# A nanobody against a DUF7344 domain-containing protein

The site on this DUF7344 domain-containing protein poses a problem of mixed chemistry. Its helices present aromatic and aliphatic groups among charged side chains, while its loops expose polar backbone. A binder must cover the nonpolar surface without stranding polar groups away from water.

The target sequence is: MVDSPGDSEPDEIANAVFRALSNTERRYVLYYLRARRAVDVDELATVVAGWLGARESDQGIVDPEDRKRVRIRLYHDHLPRLADEGFVRYDRERVEVELEPVPETLDTVLDLSLQHERDATVGYDPGPNAGR

The starting nanobody is: EVQLVESGGGTVQPGGSLRLSCEVSGTISFYLLMGWDRQAPGKQRELVATIFLKSVILYADSVKGRFAISRDKDKNTVYLEMNNLKPEDTAVYYCDVFVFPLSSSSAKRSWGQGTQVTVSS

All structures here, and all verdicts on whether a mutation strengthens, weakens or maintains binding, come from computation rather than experiment. Each step modifies the template, the best design so far. Numbering is sequential along each chain and follows no antibody scheme.

## Step 1: F30W, F52R, V56T and F100R

Together, F30W, F52R, V56T and F100R are computed to be unfavorable. Originally, binder Phe52 and Val56 cover target Val47, Gly50 and Trp51, while binder Phe30 and Phe100 cover target Leu114, Gln115 and Arg118. The variant cannot be placed reliably, so a penalty for bringing charge onto nonpolar surface is only an inference.

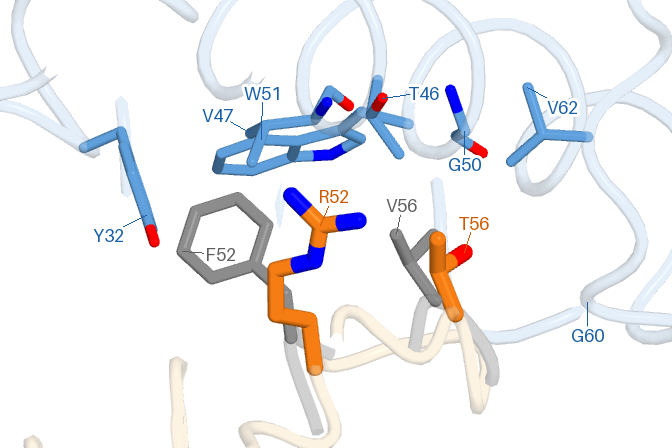
F52R and V56T are overlaid on the template's pose near target Val47, Gly50 and Trp51, with old side chains gray, new ones orange and target residues blue. In every panel, a dashed line is a polar contact in that particular model; a bond that most other predictions lack is treated as absent in the text.

## Step 2: L53P

L53P gives a far better predicted binder, which becomes the template. In CDR2, leucine only grazes target Trp51, whereas proline rests against target Ala54. Binder Lys54 gains a hydrogen bond to the Ala54 backbone, and binder Arg109 one to target Tyr32, although binder Asp37 and Asp96 lose their salt bridges to target Arg36. Proline restricts backbone rotation and may hold the loop in a shape that suits the helix.

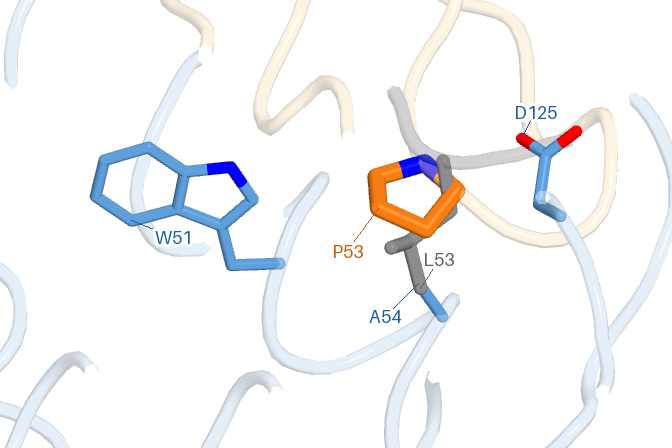
L53P appears near target Trp51, Ala54 and Asp125, with the old binder overlaid on the new pose.

## Step 3: F30H, V56Q, F100L and S104Q

The set F30H, V56Q, F100L and S104Q is far inferior by the score. Binder Gln56 adds hydrogen bonds to target Ser57 and Gln59, while binder Gln104 hardly reaches the target. Binder positions 30 and 100 both keep target Arg118, but the first loses target Val122 and the second Leu114 and Gln115. The new polar bonds may not repay the cost of shedding water, though no mutation is isolated.

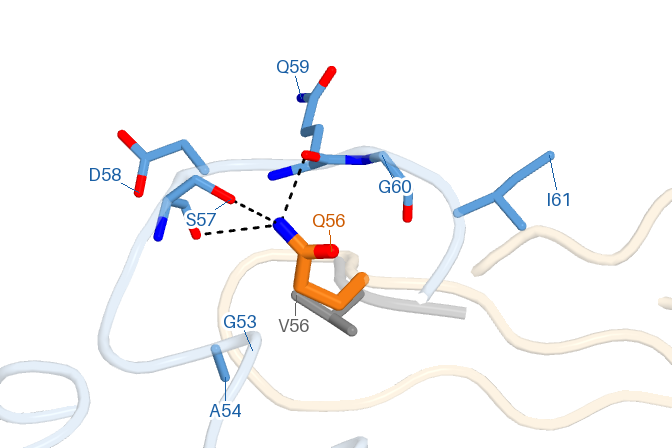
V56Q is shown with target Gly53, Ala54, Ser57, Gln59 and Gly60.

## Step 4: F30L and F98I

Pairing F30L with F98I yields a much poorer predicted binder. Binder Leu30 retains target Val122 and trades Arg118 for Tyr124. In CDR3, Phe98 spans target Ala35 and Trp51, but isoleucine meets target Tyr32 instead. Losing that aromatic bridge between helices is a plausible cause.

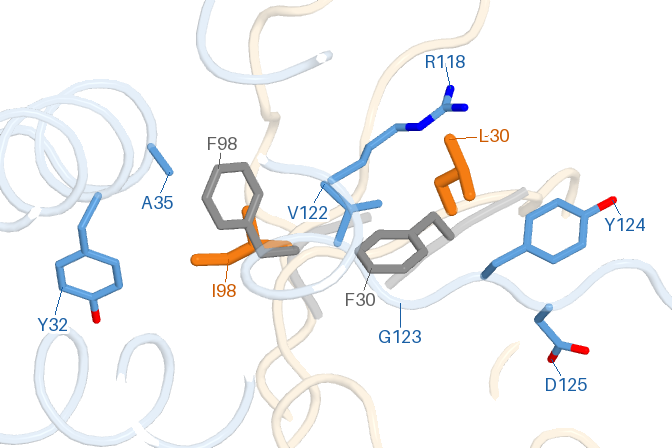
F30L and F98I are shown with target Tyr32, Ala35, Arg118, Val122 and Tyr124.

## Step 5: L32F

L32F is inferior by the score. Either residue at this CDR1 position lies against target Trp51 and Leu114 and hydrogen-bonds to Trp51 through its backbone. The unchanged contacts do not explain the decline.

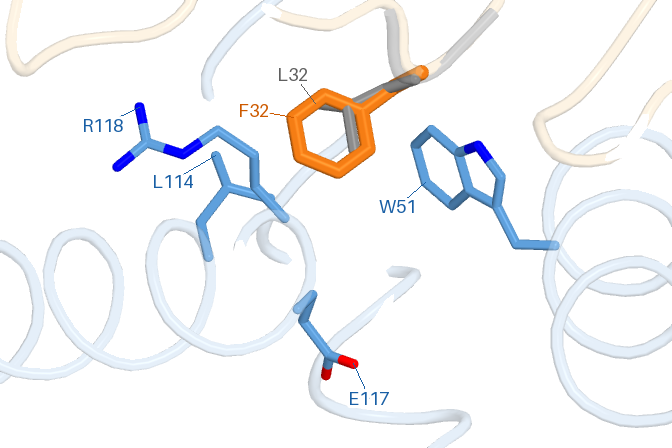
L32F is shown beside target Trp51 and Leu114.

## Step 6: Y31H, F52N, K54V and I57Y

Combined, Y31H, F52N, K54V and I57Y are computed to be strongly unfavorable. No dependable pose emerges. In the template, binder Phe52 covers target Val47, Gly50 and Trp51, and binder Lys54 hydrogen-bonds to target Ser57, roles that asparagine and valine respectively seem unlikely to fill. Binder Ile57 also pairs its backbone with target Gly60 and Val62, whereas binder Tyr31 has little contact to lose.

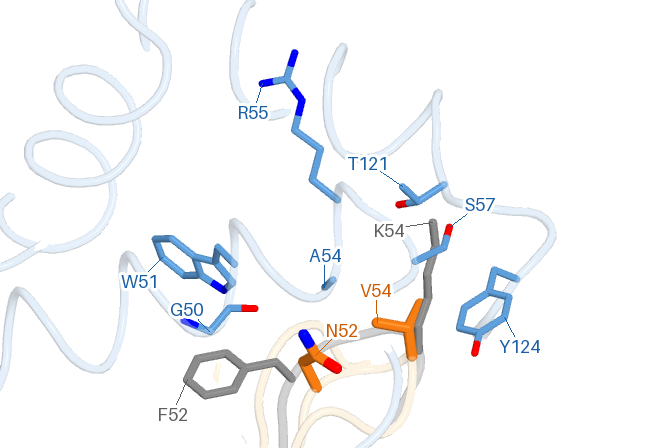
K54V and F52N are overlaid on the template's pose near target Gly50, Trp51, Ala54 and Ser57.

## Step 7: Y31L and F100I

Y31L with F100I is about neutral by the score and is not kept. Binder position 31 gives up a marginal contact with target Asp125. In CDR3, Ile100 retains target Leu114 but releases Gln115 and Arg118, suggesting that an aromatic ring is dispensable here.

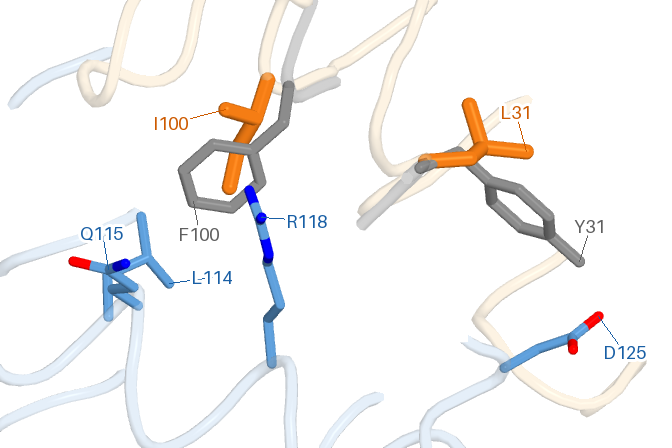
F100I and Y31L are shown with target Leu114, Gln115, Arg118 and Asp125.

## Step 8: F52V and V56I

F52V and V56I make a poorer predicted binder. Binder Val52 touches target Tyr32 and Trp51 but no longer Val47 or Gly50. Binder Ile56 moves from target Ala54 to Gly50, Trp51 and Gly60, and binder Leu33 and Leu47 lose their packing on target Val47 and Thr46. A larger neighbor apparently cannot replace the ring at position 52.

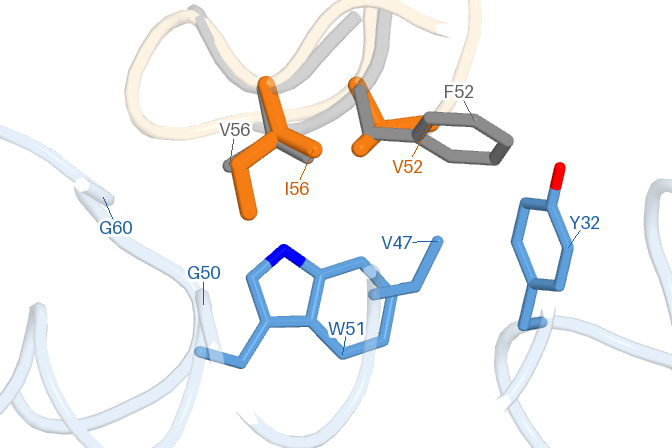
V56I and F52V appear near target Val47, Gly50, Trp51 and Gly60, with the old binder overlaid on the new pose.

## Step 9: L33R and F98Y

With L33R and F98Y, the design is markedly inferior by the score. Binder Leu33 contacts target Val47, whereas arginine hydrogen-bonds to target Tyr32 and brings positive charge near target Arg36. Binder Tyr98 preserves the ring's packing and adds a hydrogen bond to the backbone of target Tyr31. Charge repulsion, lost nonpolar contact or burial of the hydroxyl could outweigh the added bonds.

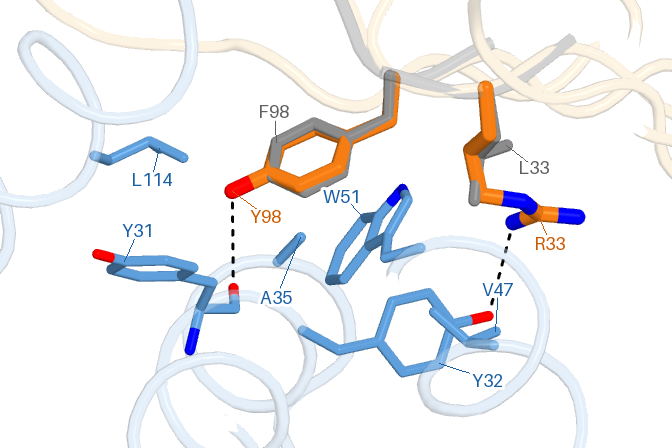
F98Y and L33R are shown with target Tyr31, Tyr32, Ala35, Val47 and Trp51.

## Step 10: K54W

K54W is computed to be unfavorable. The CDR2 lysine hydrogen-bonds to target Ser57 and the backbone of target Ala54. Tryptophan exchanges these bonds for broad packing on target Ala54, Thr121, Tyr124, Asp125 and Pro126. Well-placed polar bonds seem to matter more here than covered area.

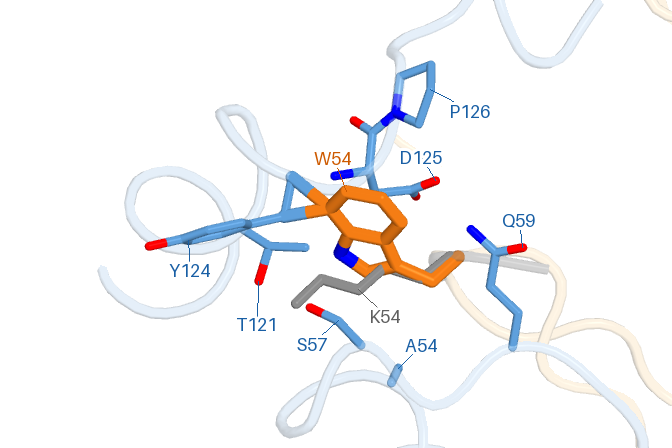
K54W is shown among target Ala54, Ser57, Thr121, Tyr124 and Pro126.

## Step 11: S55R, F100W, S106L and A107S

Introducing S55R, F100W, S106L and A107S leaves predicted binding about the same, and the template stands. Binder Trp100 keeps target Leu114 and Arg118 while exchanging Gln115 for Asp111. The other mutated positions have at most glancing contact before and after, which may explain their tolerance.

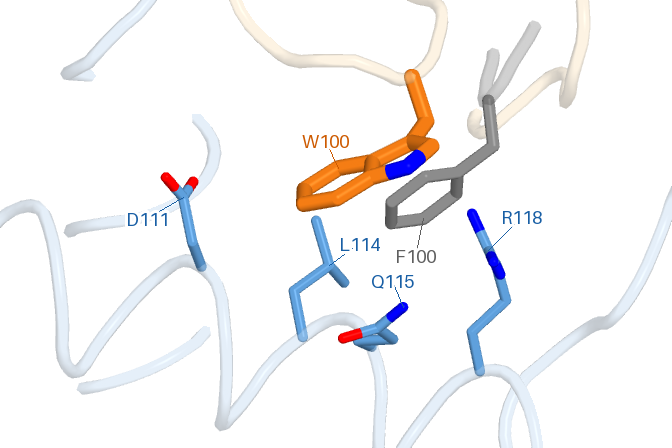
F100W is shown with target Asp111, Leu114, Gln115 and Arg118.

## Step 12: F30S

F30S is computed to be roughly neutral and is not adopted here. The CDR1 phenylalanine lies against target Arg118 and Val122, whereas serine merely brushes target Arg118 and Asp125. The ring's packing therefore appears to bring little net benefit.

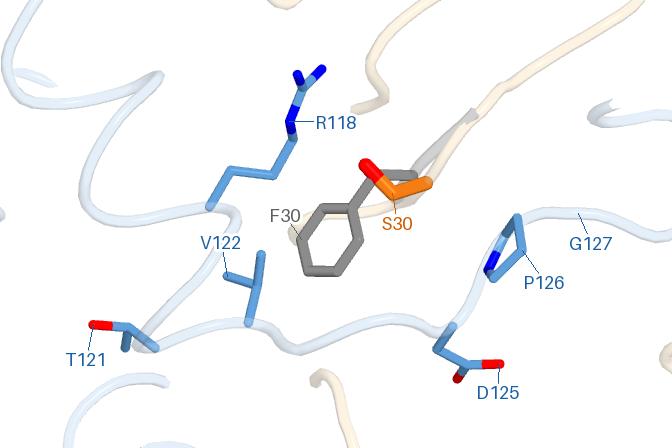
F30S is shown near target Arg118, Val122 and Asp125.

## Step 13: I57T and R109Y

The pair I57T and R109Y is superior by the score and joins L53P in the template. In CDR3, Arg109 hydrogen-bonds to target Tyr32 but sits near the like charge of target Arg36. Tyrosine gives up Tyr32, keeps target Ala35, and both lies against Arg36 and hydrogen-bonds to it. Binder Thr57 loses the backbone pairing with target Gly60 and Val62, so relief of repulsion is the likelier source of the gain, though neither mutation is tested alone.

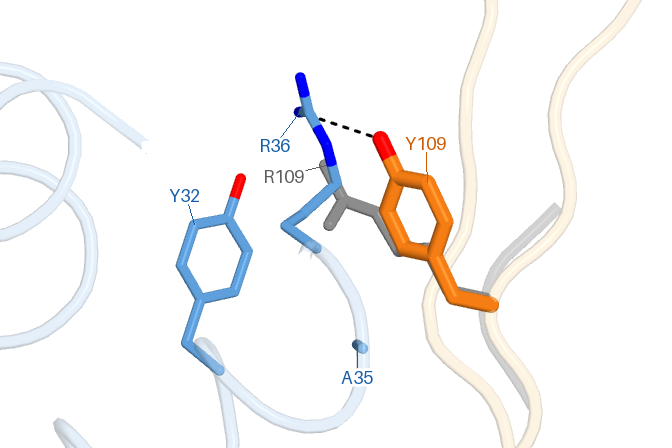
R109Y is shown with target Tyr32, Ala35 and Arg36.

## Step 14: I28V and Y109F

I28V and Y109F give a comparable predicted binder, leaving the template unchanged. Binder position 28 still only skims the target loop around Gly127. Binder Phe109 loses the hydrogen bond to target Arg36 but contacts target Tyr32, Ala35 and Arg36. An uncharged ring may thus count for more than its hydroxyl.

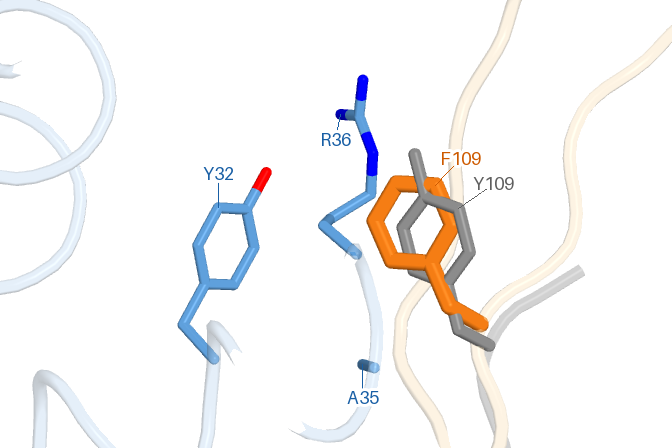
Y109F is shown with target Tyr32, Ala35 and Arg36.

## Step 15: I28V, F30S, T57L and L58F

Jointly, I28V, F30S, T57L and L58F are computed to be favorable, and all enter the template. Binder Val28 now forms a backbone hydrogen bond with target Gly127, and binder Ser30 replaces packing on target Arg118 with a hydrogen bond. Binder Leu57 restores backbone pairing with target Gly60 and Val62 and leans on target Ile61. Binder Phe58 keeps target Thr46 and Val62 but loses Ala49. Earlier variants carrying I28V or F30S are neutral, which hints at the CDR2 mutations or a cooperative effect.

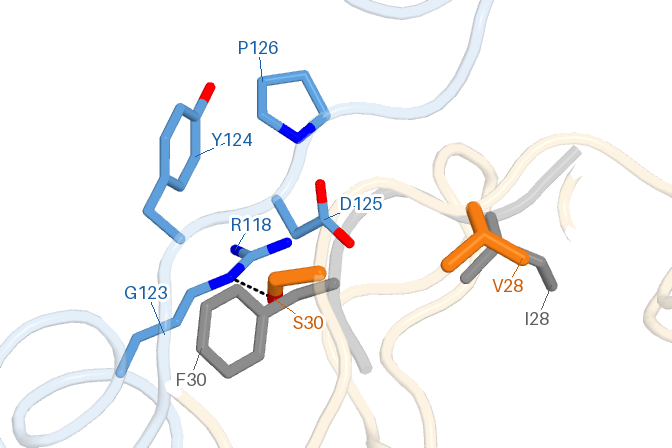
F30S and I28V are shown near target Arg118, Tyr124, Asp125 and Pro126.

## Step 16: L32I and L33F

L32I plus L33F produces a poorer predicted binder. Binder Ile32 still touches target Trp51 but loses the backbone hydrogen bond to it, along with packing on target Leu114 and Val122. Binder Phe33 retains target Tyr32 and Val47, while binder Phe52 slips off Trp51. Taken with L32F, this suggests that position 32 needs leucine's particular shape.

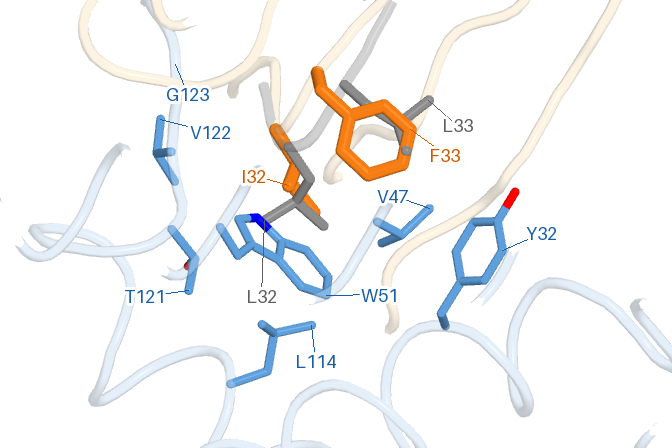
L32I and L33F are shown with target Tyr32, Val47, Trp51, Leu114 and Val122.

## Step 17: L32S, P53A, F98Y and L102N

The combination of L32S, P53A, F98Y and L102N is far inferior by the score. Its pose is too uncertain to interpret. In the template, binder Leu32 and Phe98 both contact target Trp51, binder Pro53 meets target Ala54 and Val122, and binder Leu102 has no stable partner. Disturbing several central residues at once probably accounts for the loss.

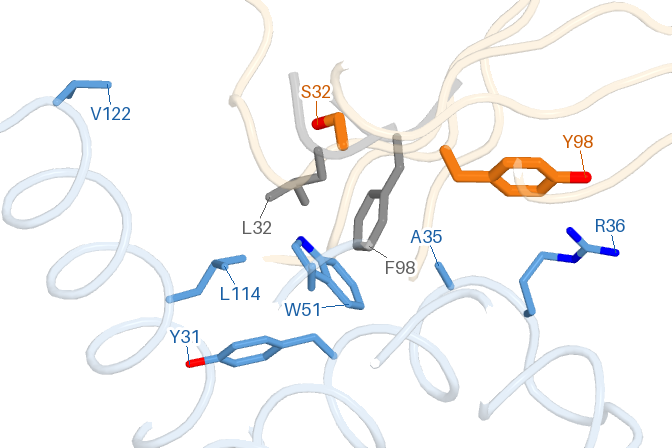
F98Y and L32S are overlaid with target Tyr31, Ala35, Trp51, Leu114 and Val122.

## What the target asks of a binder

The best design, from step 15, carries I28V, F30S, L53P, I57L, L58F and R109Y. It is a far better predicted binder than the starting nanobody, and its interface is modelled with confidence.

Its sequence is: EVQLVESGGGTVQPGGSLRLSCEVSGTVSSYLLMGWDRQAPGKQRELVATIFPKSVLFYADSVKGRFAISRDKDKNTVYLEMNNLKPEDTAVYYCDVFVFPLSSSSAKYSWGQGTQVTVSS

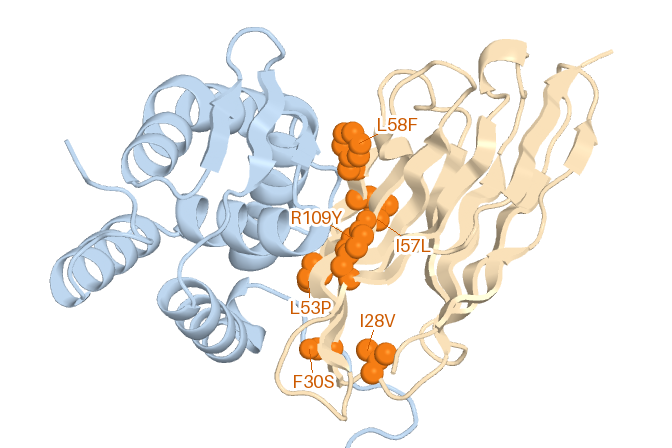
The final complex shows the target in pale blue, the binder in pale orange and the side chains that differ from the start as orange spheres.

The predictions favor a nonpolar core around target Val47 and Trp51, built from binder Leu32, Leu33, Phe52 and Phe98. Beside it, they favor binder Pro53, the only gain traced to a single mutation, and a hydrogen-bonding Lys54. Evidence from combined mutations supports binder Leu57 and Phe58 along the target loop at Gly60 to Val62, and an uncharged aromatic at binder position 109 facing target Arg36.

Binder position 30 accepts serine or phenylalanine, and position 100 tolerates hydrophobic side chains that keep contact with target Leu114. The predictions disfavor variants that shrink, reshape or charge the core, add positive charge near target Arg36, or trade the hydrogen bonds of binder Lys54 for bulk.